Scientist: A methionine, flexible and oily, sits midway along a helix at the site on our target, a GPW/gp25 family protein.

The target sequence is: MHKSFPFQINQYGHIQEADDDKHLRDMMEQILFTIPGERVNRPEFGCGVQLLVFGSIQAEMLSVKQSMIQIELQKYLGHLMQLQAVNITAHESQLDILIRYLPFVGDQAKEVVFTR

The starting minibinder, 89 residues long, is: SDESFYFIRRFLKRLSEEDQEIIIHKLMKSLRKNFKAGKLNRESVEEFKEMLKILKEVIDPDNEKLQKFEKLLEKIEKKVEKREEEENQ

How do they meet?

Colleague: That methionine is target Met68, touched by binder Phe11 and Ile23. The binder's first helix also reaches the target's loops, while its second and third lie against the target helix. Every structure and outcome here is a computer prediction, with nothing measured at the bench.

Scientist: Binder Leu15, in a loop, only grazes target Ile71. What does Leu15 to Phe do?

Colleague: The design ranks higher and becomes the baseline. Phe15 rests against target Met68, Ile71 and Glu72, and binder Ile8 and Leu12 now reach Met68 too. The larger ring probably fills space that leucine leaves open.

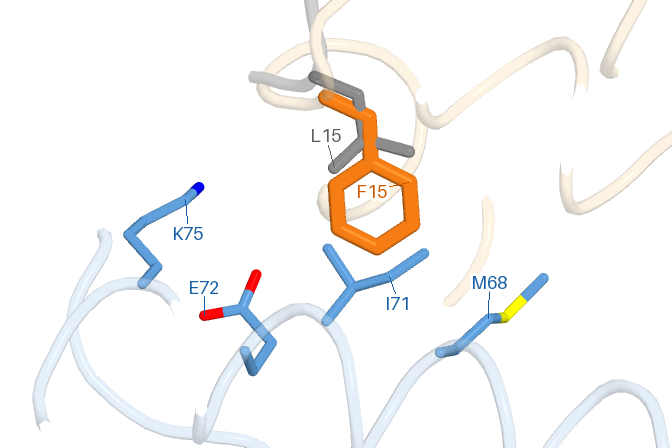
Leu15 to Phe, with the old side chain gray, the new one orange, and target Met68, Ile71, Glu72 and Lys75 blue. Dashes in these pictures mark polar contacts in a single prediction; the description keeps to bonds found in a majority of the models.

Scientist: Binder Asp19 touches target Ile71, and binder Phe48 lies against target Glu60 and Met61. What about Asp19 to Val with Phe48 to Tyr?

Colleague: That pair ranks far worse and is dropped. No reliable arrangement of the complex emerges, so contacts cannot explain it, and neither edit can be blamed alone.

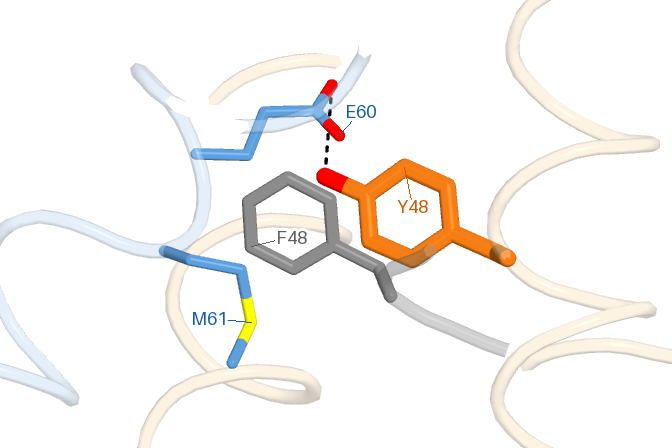
Phe48 to Tyr, with target Glu60 and Met61.

Scientist: And Phe48 to Gln alone, beside the same two target residues?

Colleague: It ranks lower, so Phe48 stays. Glutamine hardly reaches target Glu60 or Met61, suggesting that this spot on the third helix needs a bulky nonpolar group.

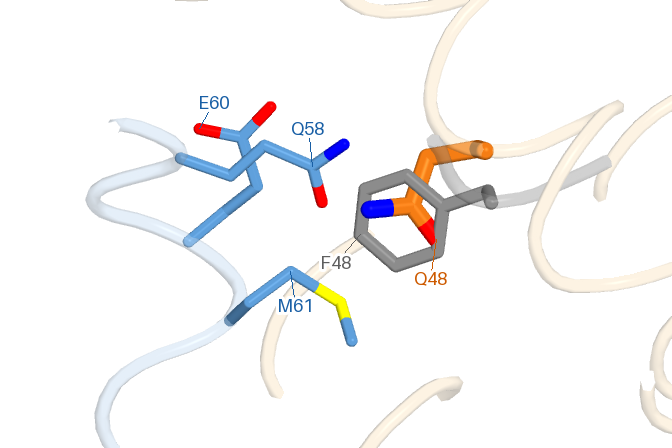
Phe48 to Gln, with target Gln58, Glu60 and Met61.

Scientist: Binder Phe15 covers target Met68, Ile71 and Glu72. How does Phe15 to Tyr fare?

Colleague: It ranks about the same, and the baseline keeps Phe. Tyrosine still meets target Met68 and Ile71 and hydrogen-bonds to the Met68 backbone, while binder Leu12 loses that methionine. Gain and loss may cancel.

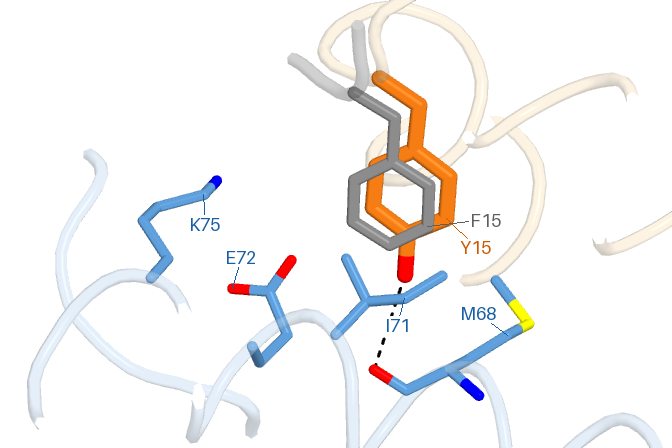
Phe15 to Tyr, with target Met68, Ile71, Glu72 and Lys75.

Scientist: In the first helix, binder Phe7 contacts target Ile35, Pro36 and Leu51. What follows from Phe7 to His?

Colleague: The ranking holds level, and the edit is left out. Histidine retains only target Leu51, so the phenyl ring's other contacts seem to contribute little.

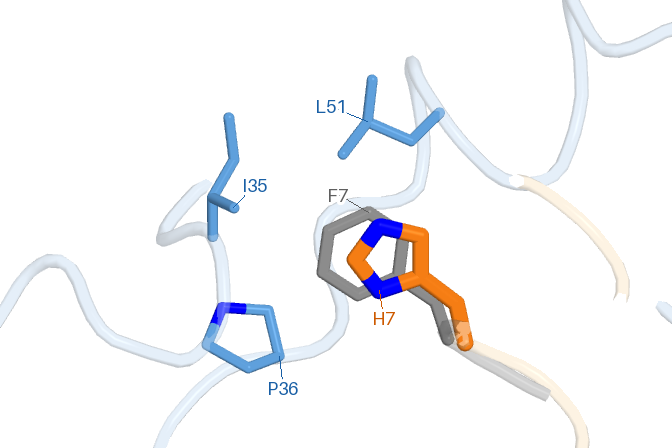
Phe7 to His, with target Ile35, Pro36 and Leu51.

Scientist: Binder Phe11 now sits against target Cys47, Leu52 and Glu72. What about Phe11 to Met?

Colleague: This design ranks better, and Met11 joins Phe15 in the baseline. It meets target Met68 and Glu72. A flexible nonpolar chain may fit between the target's helix and loop more easily than a rigid ring.

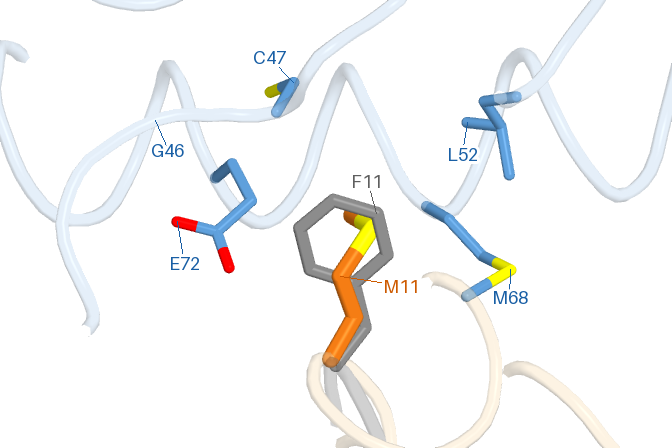
Phe11 to Met, with target Cys47, Leu52, Met68 and Glu72.

Scientist: Binder Lys26 touches target Ser67, and binder Ser30 hydrogen-bonds to the backbone of target Glu60. Suppose we combine Lys26 to Glu and Ser30 to Glu?

Colleague: The rank is essentially unchanged, and neither is kept. Both glutamates hydrogen-bond to target Ser63, but binder Leu40 and Ser44 let go of target Glu60. It looks like an even trade.

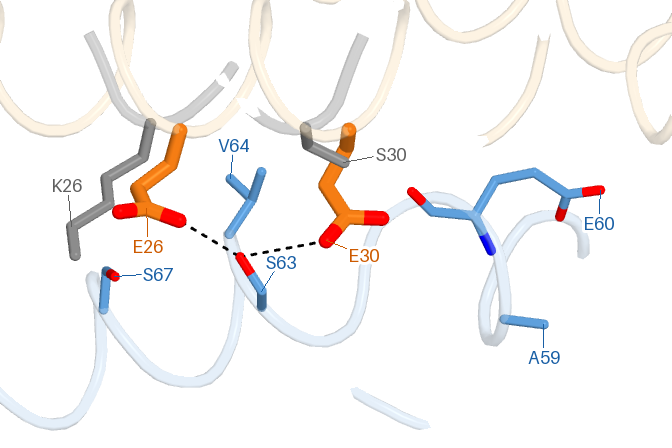
Lys26 to Glu and Ser30 to Glu, with target Glu60, Ser63, Val64 and Ser67.

Scientist: What about Phe7 to Leu with Asn34 to Ala? The ring touches target Ile35, Pro36 and Leu51, and the asparagine touches target Glu60.

Colleague: Together they rank higher, and both enter the baseline. Leu7 nestles against target Pro36, Leu51 and Leu52, and Ala34 still meets target Glu60. Binder Ser4 gives up target Gly55 and hydrogen-bonds to the backbone of target Leu51 and Val53. The first helix may sit better on that loop, though the two edits' effects cannot be separated.

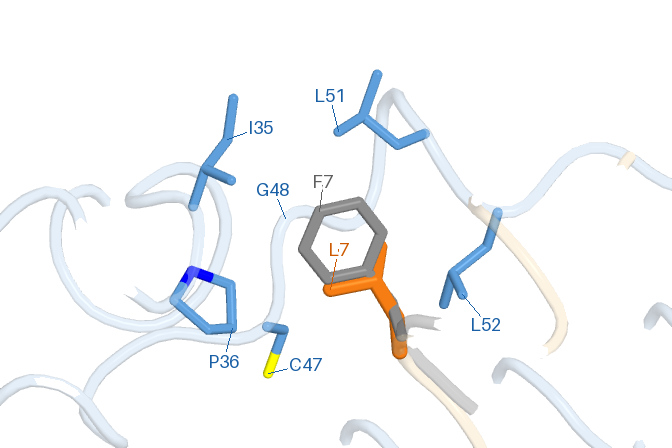
Phe7 to Leu, with target Ile35, Pro36, Leu51 and Leu52.

Scientist: Binder Lys39, in a loop, just brushes target Glu60. Does Lys39 to His matter?

Colleague: It ranks on a par with the baseline, which stands. Histidine's contact with target Glu60 is equally faint, so the position is probably peripheral.

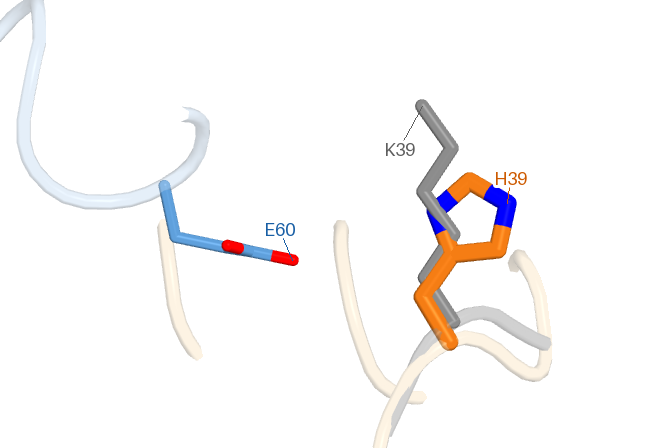
Lys39 to His, with target Glu60.

Scientist: Binder Ile22 has no lasting contact with the target. And Ile22 to Leu?

Colleague: The ranking hardly moves, so Ile22 remains. Leucine only skims target Ile71, apparently too lightly to count.

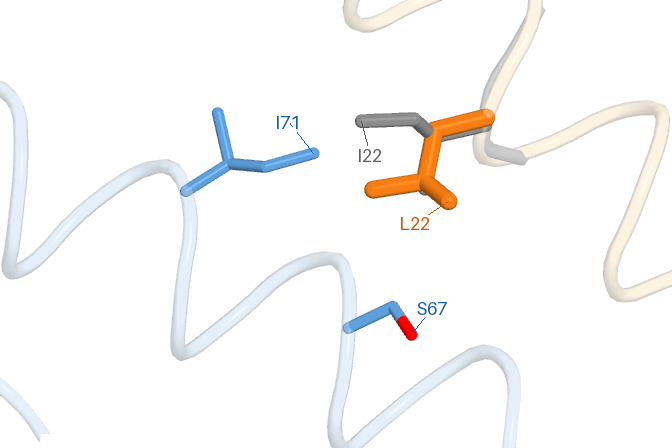
Ile22 to Leu, with target Ser67 and Ile71.

Scientist: In the second helix, binder Leu27 presses against target Met61 and Val64. How about Leu27 to Trp?

Colleague: That ranks far lower and is set aside. Tryptophan touches target Val64 and Met68 but leaves Met61. Binder Ser4 swaps its hydrogen-bond partners, and binder Ile8 loses target Phe54. Such distant changes suggest that the big ring shifts how the whole binder sits.

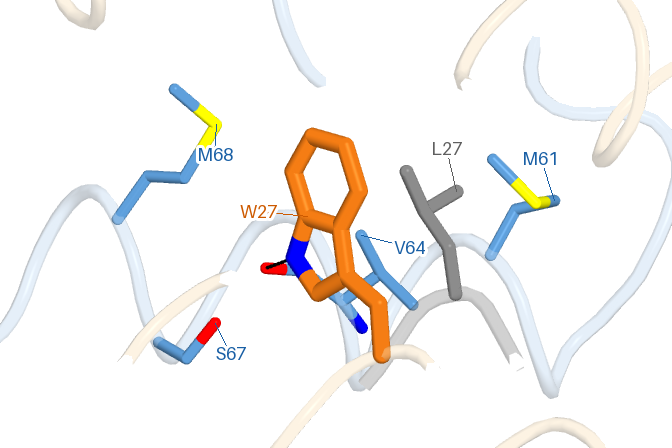
Leu27 to Trp, with target Met61, Val64, Ser67 and Met68.

Scientist: Binder Lys26 touches target Val64 and Ser67. Binder Glu47 lies along target Gly55 to Ile57, hydrogen-bonding to Ser56 and Ile57. What do Lys26 to Pro and Glu47 to Trp do?

Colleague: The design ranks worse, and the baseline stays. Pro26 keeps target Val64, while Trp47 meets target Phe54 and Met61 without those hydrogen bonds. Losing them could hurt, as could placing proline, which lacks a backbone NH, in a helix.

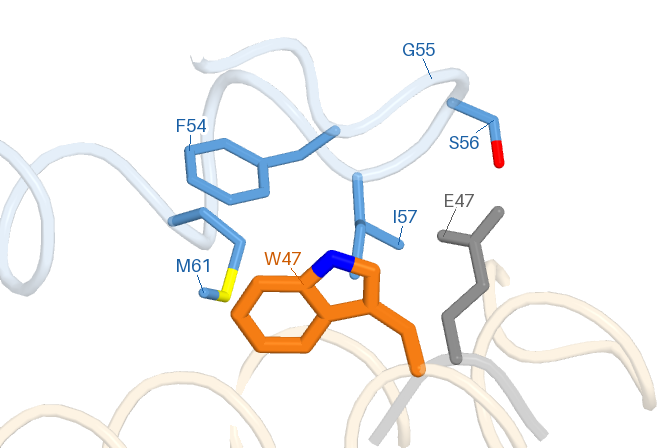
Glu47 to Trp, with target Phe54, Gly55, Ser56, Ile57 and Met61.

Scientist: Back at binder Phe15, against target Met68, Ile71 and Glu72, what about Phe15 to His?

Colleague: It ranks much the same and is not adopted. Histidine keeps target Ile71 and hydrogen-bonds to Glu72, while binder Arg10 gains a salt bridge to target Glu44. These polar contacts may make up for its leaving target Met68.

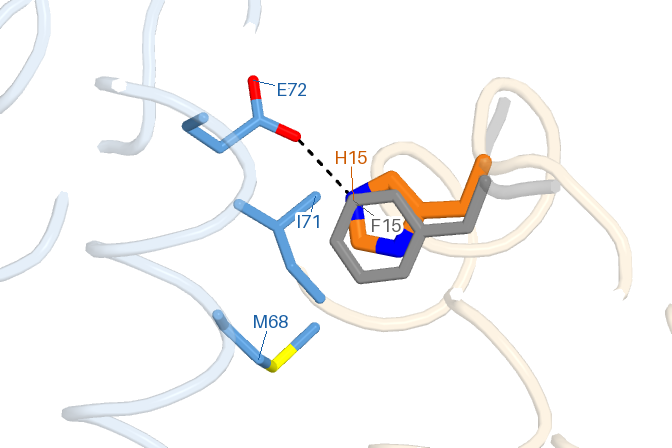
Phe15 to His, with target Met68, Ile71 and Glu72.

Scientist: Binder Ile23 sits among target Ser67, Met68 and Ile71. How does Ile23 to Leu compare?

Colleague: It ranks lower, so Ile23 stays. Leucine touches target Val64 and Met68 instead, and binder Lys26 loses target Val64 and Ser67. Leucine and isoleucine are the same size, so the position of the branch probably matters.

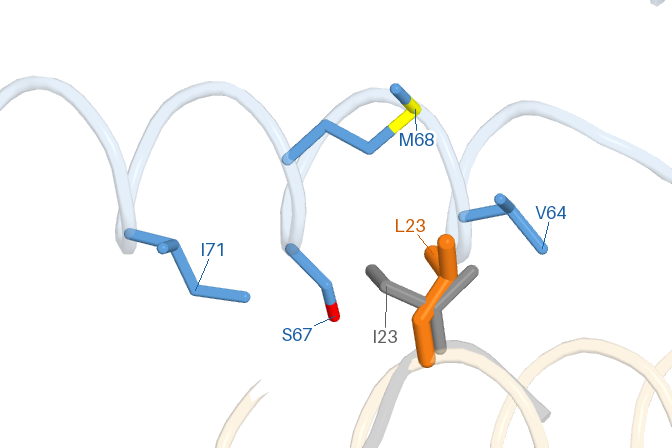
Ile23 to Leu, with target Val64, Ser67, Met68 and Ile71.

Scientist: And Glu47 to Asp, where the glutamate hydrogen-bonds to target Ser56 and Ile57?

Colleague: The two rank about equally, and the baseline keeps Glu. Aspartate still hydrogen-bonds to target Ser56 and touches Ile57, so a shorter carboxylate side chain appears sufficient.

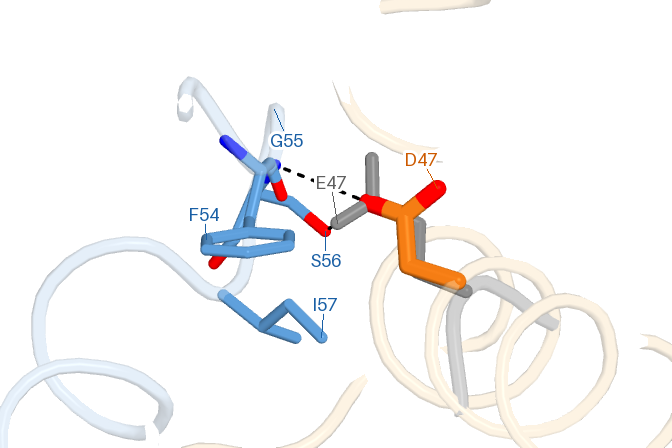
Glu47 to Asp, with target Phe54, Gly55, Ser56 and Ile57.

Scientist: What about Ile23 to Gly, at that spot among target Ser67, Met68 and Ile71?

Colleague: It ranks far worse and is discarded. The binder has no dependable placement, so there are no new contacts to read. Glycine removes the side chain and tends to loosen helices, and either effect could be responsible.

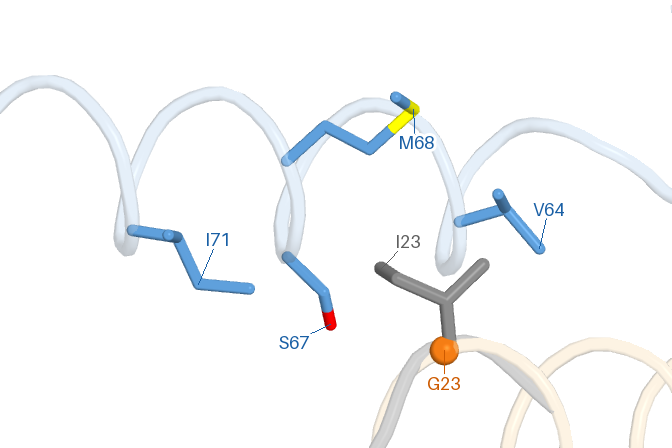
Ile23 to Gly, laid onto the earlier design's pose, with target Val64, Ser67, Met68 and Ile71.

Scientist: Which design is best overall?

Colleague: The one carrying Phe7 to Leu, Phe11 to Met, Leu15 to Phe and Asn34 to Ala. It ranks far higher than the start, with a confidently predicted interface.

Its sequence is: SDESFYLIRRMLKRFSEEDQEIIIHKLMKSLRKAFKAGKLNRESVEEFKEMLKILKEVIDPDNEKLQKFEKLLEKIEKKVEKREEEENQ

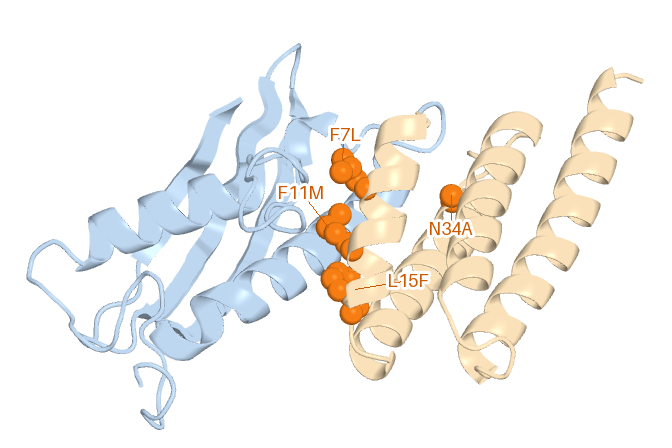
The whole final complex, with the target pale blue, the binder pale orange and side chains that differ from the start as orange spheres.

Scientist: So what does this target want from a binder?

Colleague: The predictions favor closely fitted nonpolar side chains around target Met68 and Ile71: a flexible Met at binder position 11, an aromatic ring at 15 and Ile at 23. Toward target Met61 and Ile57, they favor Leu at 27 and Phe at 48. At the target's loops, binder Ser4 and an acidic residue at 47 supply hydrogen bonds, while Leu7 is favored together with Ala34. Binder positions 22 and 39 tolerate the edits tried.

The predictions argue against extra bulk at 27, changing the branch or removing the side chain at 23, and Gln at 48. They also disfavor Val19 with Tyr48 and Pro26 with Trp47, though these are judged only as pairs.